Nanobody swaps against a DUF3343 domain-containing protein

The target was a DUF3343 domain-containing protein from Eubacteriales, or possibly one domain of it.

Target sequence: MKTQFITGSITYAIRGRDLLRKHGFKARMEKTPNHLDRVGCGYSIIVEGDADKAEEVLRNARVKILGKIKLN

Starting nanobody sequence: EVQLVESGGGVVQPGGSLRLSCAASGFTLSDNNDYWYRQAAGIERELIASIKSDGSIHYVKSVKGRFTISRDNSENTMYLQMNSLRAEDTGLYYCATLPWNRSRGLRELHWGQGTLVTVSS

This is the structural model for those sequences.
């Protein structure tokens, strides 16, 4: 399962990606499509694995997440 | 409960047309940003069109000029008119909406079940 997390800044995207990788997730950054929503800074984290666990990891480290999209 | 139900998929020849529908219940489409995605076999779902709550519309390059998104607020239904269909348009088409989730403090995308479009000769 792949999940896209829309972040509040590129700094949060970098921190979130690195943090998820430390916790054993396969994670990468990508540019958020401009037309998806005006949420965040235009960068997202794409993660493989359990979406709820990944979200909890990010929230516990206070990485600001503005949107969540389960890509399947 | 938020529900989205797609319909209108089918088999069509190249150059043909289909109109997809997305009926919403449990919420109001026009209060949200709403989307069409598609998924070909072995590929991630891709965003293809959007209509925002303010009515602004956007298309990705591969469908611009061929597909038209619209919304009938009185029927709480969103549509995708697909013209000049090509073999590469074959896939499962999903409607989606991105409402604010109060309990989680973020926007979370909700999906329909999808409707299959097959473009073949």
């Amino acid at each position: 399962m792949k999940t896209q997390f829309i972040t509040g800044s590129i700094t949060y995207a970098i921190r979130g990606r690195d943090l998820l990788r430390k916790h054993g997730f396969k994670a990468r950054m990508e540019k958020t499509p401009n037309h998806l929503d005006r949420v965040g800074c235009g960068y997202s984290i794409i993660v493989e694995g359990d979406a709820d666990k990944a979200e909890e990891v990010l929230r516990n480290a206070r990485v600001k997440i503005l949107g969540k999209i389960k890509l399947n | 409960e938020v529900q989205l139900v797609e319909s209108g998929g089918g088999v069509v020849q190249p150059g043909g047309s289909l109109r997809l529908s997305c009926a919403a219940s449990g919420f109001t489409l026009s209060d949200n940003n709403d989307y069409w995605y598609r998924q070909a076999a072995g590929i991630e779902r891709e965003l293809i069109a959007s209509i925002k709550s303010d009515g602004s519309i956007h298309y990705v390059k591969s469908v611009k000029g061929r597909f038209t998104i619209s919304r009938d607020n009185s029927e709480n239904t969103m549509y995708l008119q697909m013209n000049s269909l090509r073999a590469e348009d074959t896939g499962l088409y999903y409607c989606a909406t991105l409402p604010w989730n109060r309990s989680r403090g973020l926007r979370e995308l909700h999906w329909g079940q999808g409707t299959l479009v097959t473009v073949s000769s």

Nothing here was measured in the laboratory; all structures and binding effects are computed predictions.

Round 1 made the swap L109Y in the binder's CDR3 loop (numbering is sequential along each chain), and the predicted interaction lost strength against the starting design. L109 had formed a backbone-to-backbone hydrogen bond with target K68 and rested against target I69. The tyrosine variant could not be placed reliably on the target, so its contacts are unknown, but a rigid ring may be too bulky here. The starting design remained the running best.

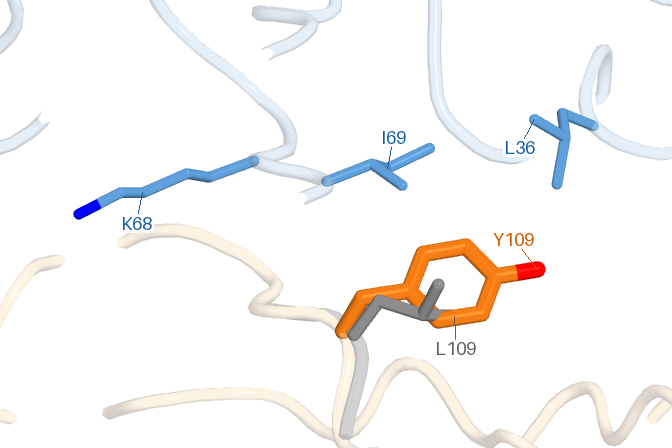
L109Y is shown with target L36, K68 and I69, with the old side chain in gray, the new one in orange and target residues in blue. Each close-up shows one of several predicted models, with close polar atoms joined by dashes; the discussion ignores those that don't recur across predictions.

In round 2, E108D was predicted to lose heavily on binding against the running best. Binder E108, also in CDR3, had only grazed target K68 and K70, and the variant's position was uncertain. Aspartate keeps the negative charge but is one methylene shorter, so reach toward the lysines may matter, although such light contacts hardly explain so large a loss. E108 stayed.

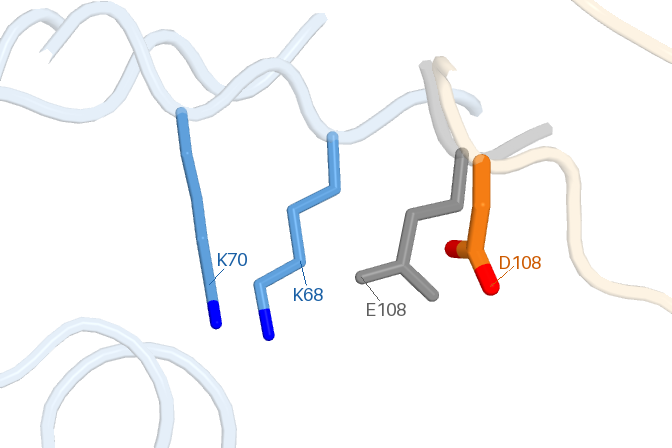
E108D is shown with target K68 and K70, the variant laid onto the earlier design's pose.

When round 3 applied Y35Q, computed binding went down. Binder Y35, in CDR1, had leaned on L36 in a target helix, whereas the glutamine variant gave no dependable arrangement. A flexible, polar amide is probably a poor replacement for an aromatic face against leucine. The swap was dropped.

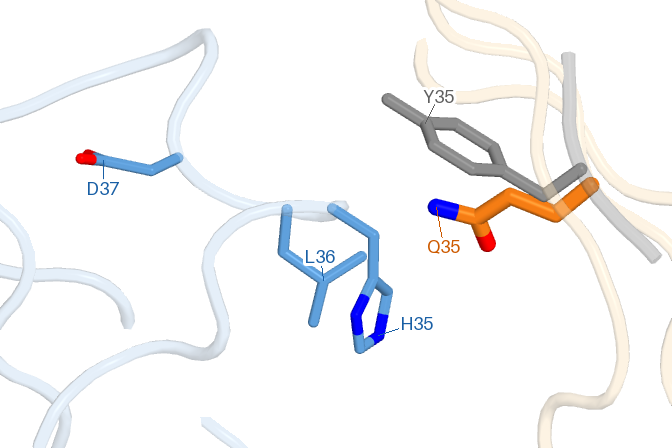
Y35Q is shown with target H35, L36 and D37.

The modelled interaction of round 4's variant, R104N, lost much of its strength against the running best. R104 in the binder's CDR3 had formed salt bridges with target D52 and E55 and a backbone hydrogen bond to target R59, despite lying near the like charge of target K68. The variant could not be positioned with confidence. Short, neutral asparagine cannot form those bridges, which plausibly contributed, and arginine stayed.

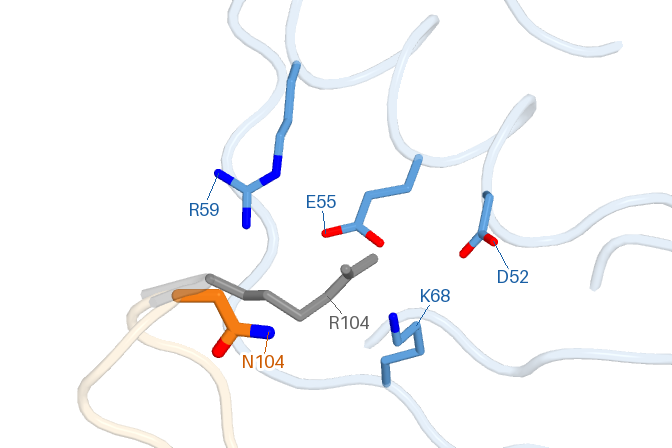
R104N is shown with target D52, E55, R59 and K68.

In round 5, L109M was predicted to win on binding against the running best. Methionine kept both the backbone hydrogen bond with target K68 and the contact with target I69, so the contacts alone do not explain the gain. Its unbranched, flexible chain may settle against the isoleucine more comfortably than either leucine or tyrosine. L109M was carried forward.

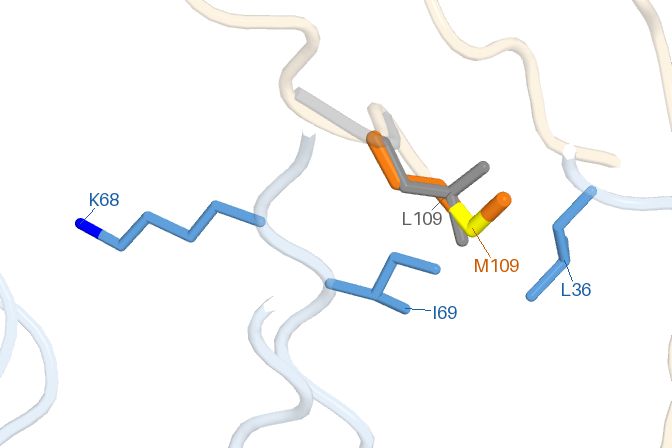
L109M is shown with target L36, K68 and I69.

With R104Q in round 6, predicted binding went down. Arginine had held a salt bridge with target E55 and a backbone hydrogen bond to target R59, while glutamine found no lasting partner. Elsewhere, binder R45 gained packing and a backbone hydrogen bond with target L71, and binder R107 gained a salt bridge with target D37. These apparently did not make up for the loss, and the swap was discarded.

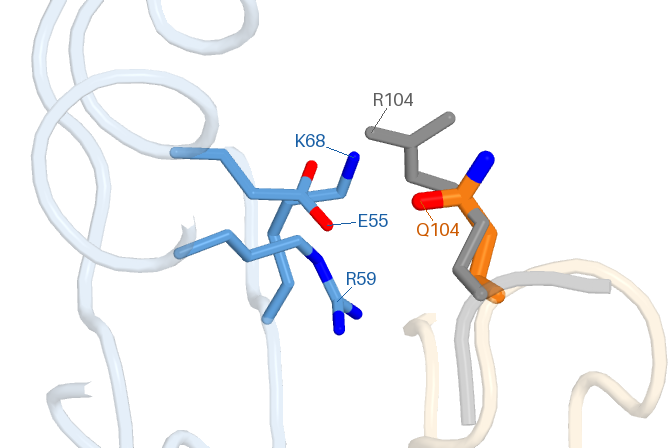
R104Q is shown with target E55, R59 and K68.

Round 7 tried R107L, and the computed interaction kept roughly the strength of the running best. This CDR3 residue formed backbone-to-backbone hydrogen bonds with target L66 and K68 both before and after the swap, and leucine also lay against target R38. A position that works mainly through its backbone can often accept a very different side chain, which may explain the tie. R107 was retained.

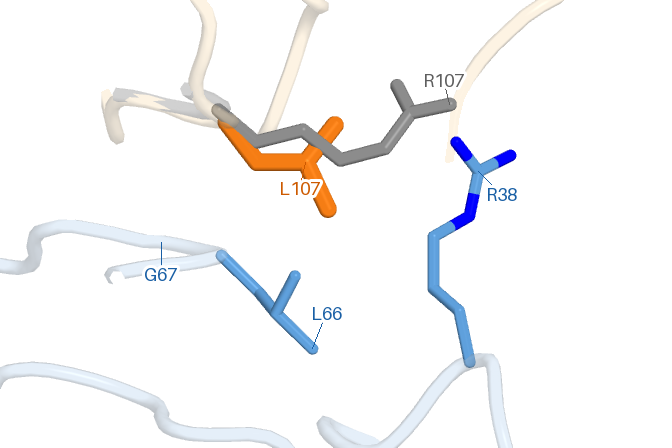
R107L is shown with target R38, L66 and G67.

In round 8, S53R was expected to roughly tie with the running best on binding. Neither serine nor arginine at this CDR2 position touched the target consistently, so the added size and charge probably had little to act on. A hydrogen bond appeared between binder H58 and target H35 without evident benefit, and the swap was not kept.

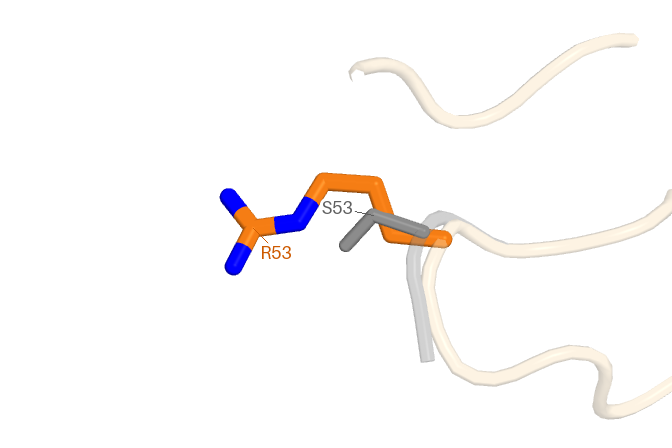
S53R is shown, with no target residue close enough to draw.

When round 9 applied M109D, modelled binding fell sharply. Methionine had covered target I69 beside the backbone hydrogen bond to target K68, and the aspartate variant had no trustworthy placement. Burying a carboxylate against a hydrophobic side chain means stripping away its water with little in return, a likely cause of the drop. M109 stayed.

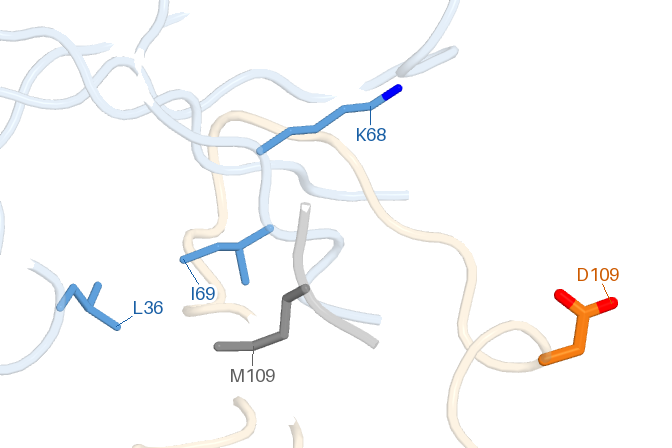
M109D is shown with target L36, K68 and I69, the variant laid onto the earlier design's pose.

Round 10 combined K52S+L106M+M109L, and the predicted interaction lost a great deal of strength against the running best. In CDR2, K52 had brushed target N34, H35, D37 and R38, whereas serine brushed only R38. In CDR3, M106 kept leucine's contacts with target I65, L66 and K68 and added G67, while L109 had the same partners as methionine. Undoing round 5 probably cost something, but the contacts do not explain the size of the loss, and no single swap can be blamed. None was kept.

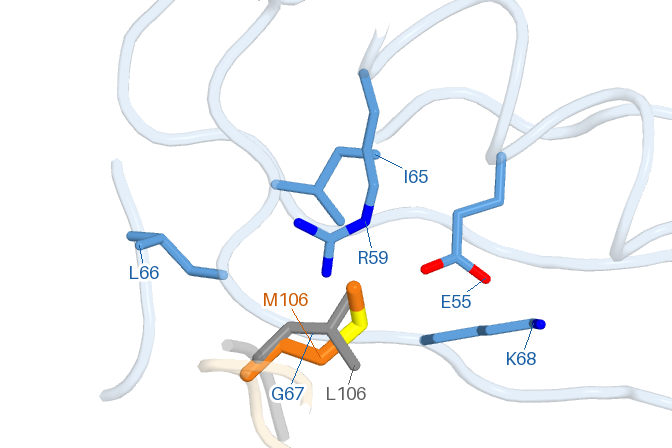
L106M is shown with target E55, R59, I65, L66, G67 and K68.

Round 11 repeated E108D, now alongside M109, and it was predicted to lose by a wide margin on binding. In the running best, E108 lay against target K68, but aspartate only just reached it. Since the charge was unchanged, this supports the inference that the position needs glutamate's length. The swap was again rejected.

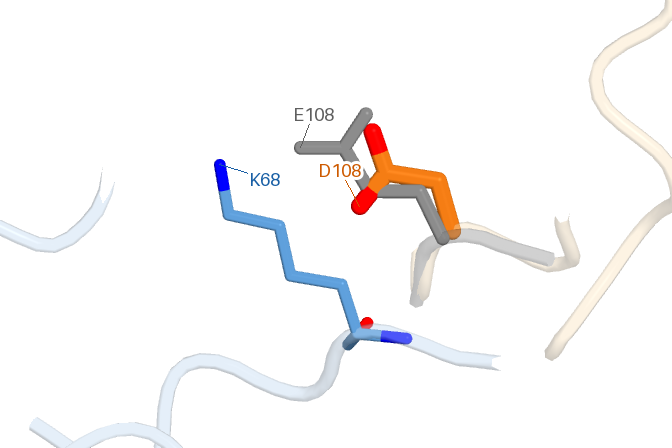
E108D is shown with target K68.

With G105V in round 12, computed binding went down steeply. G105 in CDR3 had merely skimmed target I65, and valine made no stable contact. Next door, however, binder R104 lost its salt bridge with target E55, its backbone hydrogen bond to target R59 and its closeness to target K68. A new backbone hydrogen bond from binder R45 to target L71, and packing of binder L106 against target G67, did not compensate. Glycine may permit a loop shape that positions R104, and it was retained.

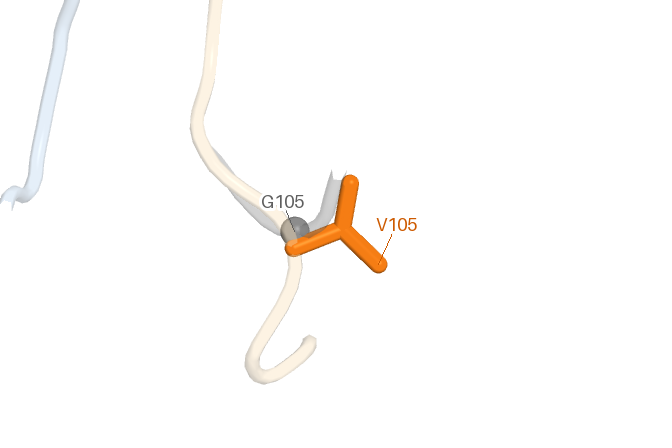
G105V is shown, with no target residue near enough to draw.

Round 13 combined I57T+H58E+L98F, and the modelled interaction gained strength over the running best. In CDR2, position 57 had no persistent target contact before or after, and E58 touched target H35 more lightly than histidine had. In CDR3, L98 had only grazed target L36, K68 and I69, whereas phenylalanine pressed against target I6 and I69. Binder W111, in the framework, also came to rest on I69. Better filling of this hydrophobic patch is a reasonable explanation, but L98F was not tested alone. All three swaps were carried forward.

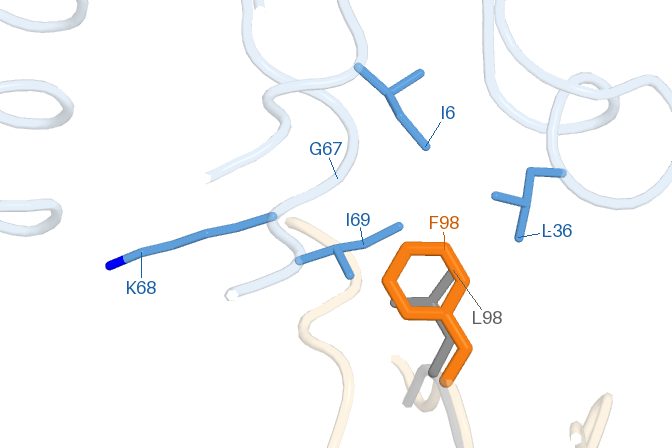
L98F is shown with target I6, L36, G67, K68 and I69.

In round 14, Y35F+K52N+R104F was predicted to lose badly on binding against the running best. Binder F35 preserved tyrosine's packing with target H35 and L36, and N52 sat more firmly against that histidine than lysine had. F104, however, made no sustained contact, giving up arginine's packing and salt bridge with target E55 and its backbone hydrogen bond to target R59. Rounds 4 and 6 make R104F the leading suspect, though the other swaps may have contributed. The set was dropped.

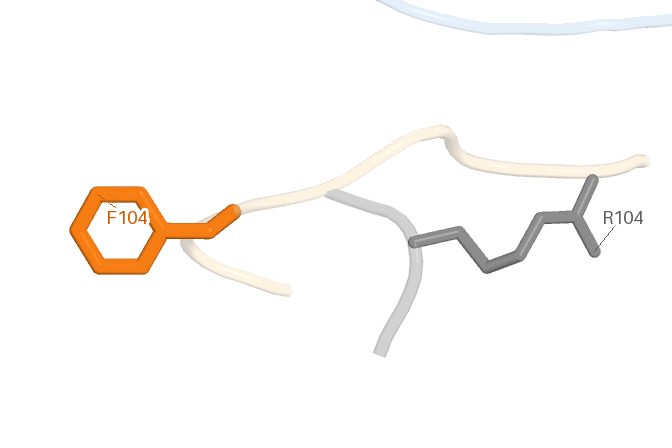
R104F is shown with the old binder laid onto the new pose and no target residue close enough to draw.

When round 15 applied G105T, expected binding fell far below that of the running best. Glycine had made only glancing contact with target I65, and the threonine variant could not be placed reliably. Threonine is polar and valine is not, but both branch at the beta carbon, suggesting that crowding or restricted backbone angles mattered more than polarity. G105 stayed.

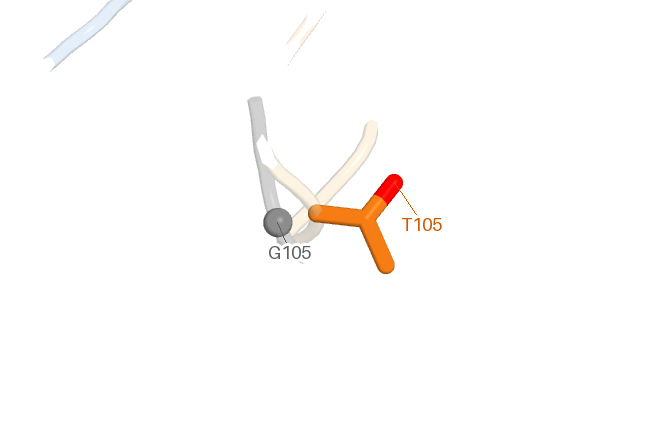
G105T is shown, with no target residue close enough to include.

Round 16 made the swap M109L alone, and the computed interaction lost strength against the running best. Leucine kept the backbone hydrogen bond with target K68 and the packing against target I69, but binder W111 lost its own contact with I69. This agreed with round 5 and suggests that methionine lets neighboring side chains fit together better around the isoleucine. M109 was retained.

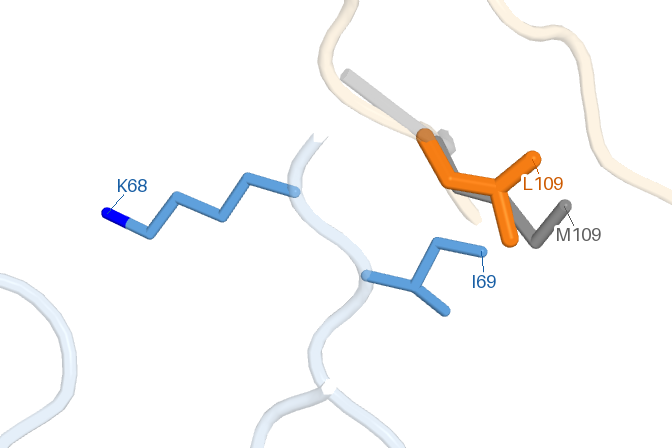
M109L is shown with target K68 and I69.

In round 17, N33D was predicted to win on binding against the running best. N33 in CDR1 had lacked a steady partner, while aspartate formed a salt bridge with R38 in a target loop. Binder S50 also gained a hydrogen bond to target H35, and binder R107 gained one to the backbone of target L36, along with packing against R38. Aspartate is nearly the same size as asparagine, so the added charge probably drove the gain, perhaps by steadying that loop. N33D was kept.

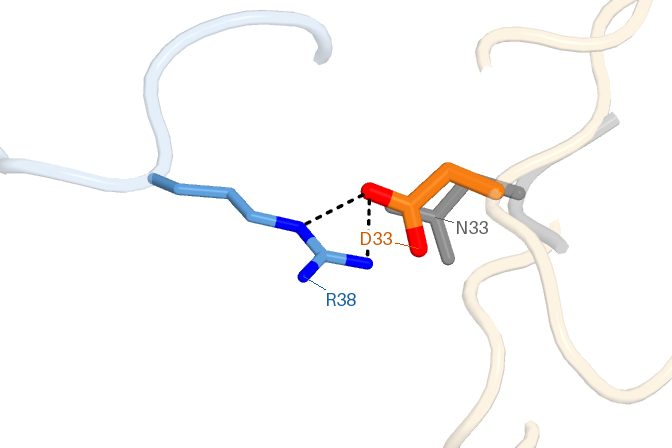
N33D is shown with target R38.

The best design overall carried N33D+I57T+H58E+L98F+L109M. It was predicted to bind far better than the starting nanobody, and its interface was modelled with confidence.

Final nanobody sequence: EVQLVESGGGVVQPGGSLRLSCAASGFTLSDNDDYWYRQAAGIERELIASIKSDGSTEYVKSVKGRFTISRDNSENTMYLQMNSLRAEDTGLYYCATFPWNRSRGLREMHWGQGTLVTVSS

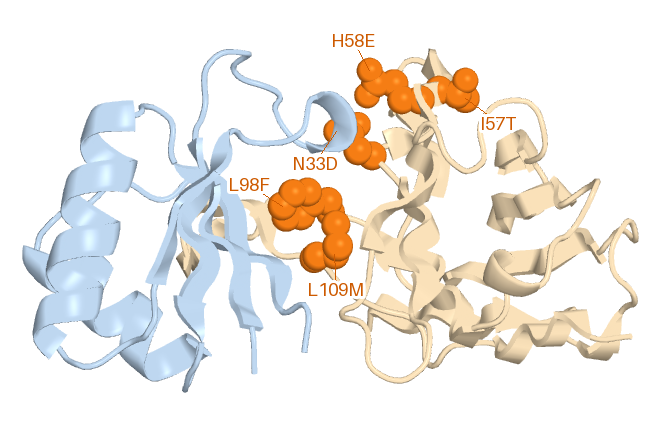
The whole final complex is shown with the target in pale blue, the binder in pale orange and side chains that differ from the start as orange spheres.

The predictions favor a binder that runs along the target strand from L66 to K70, hydrogen bonding to its backbone through binder positions 107, 109 and 111. Around target I69 they favor well-fitted hydrophobic side chains: methionine at 109, rather than leucine, tyrosine or especially aspartate, together with W111 and F98, although F98 was tested only in combination. Binder L106 covered target I65 and L66. Against target H35 and L36, they favor tyrosine over glutamine at binder position 35, with L47, S50 and E58 also meeting that helix.

They also favor charges that can reach a partner: binder D33 for target R38, binder R104 for target E55, and binder E108 for target K68. Leucine at 107 and arginine at 53 were tolerated but brought no clear gain. The changes most worth avoiding, by these predictions, are replacing R104 with a neutral residue, shortening E108, putting a branched residue in place of G105, and placing a negative charge at 109.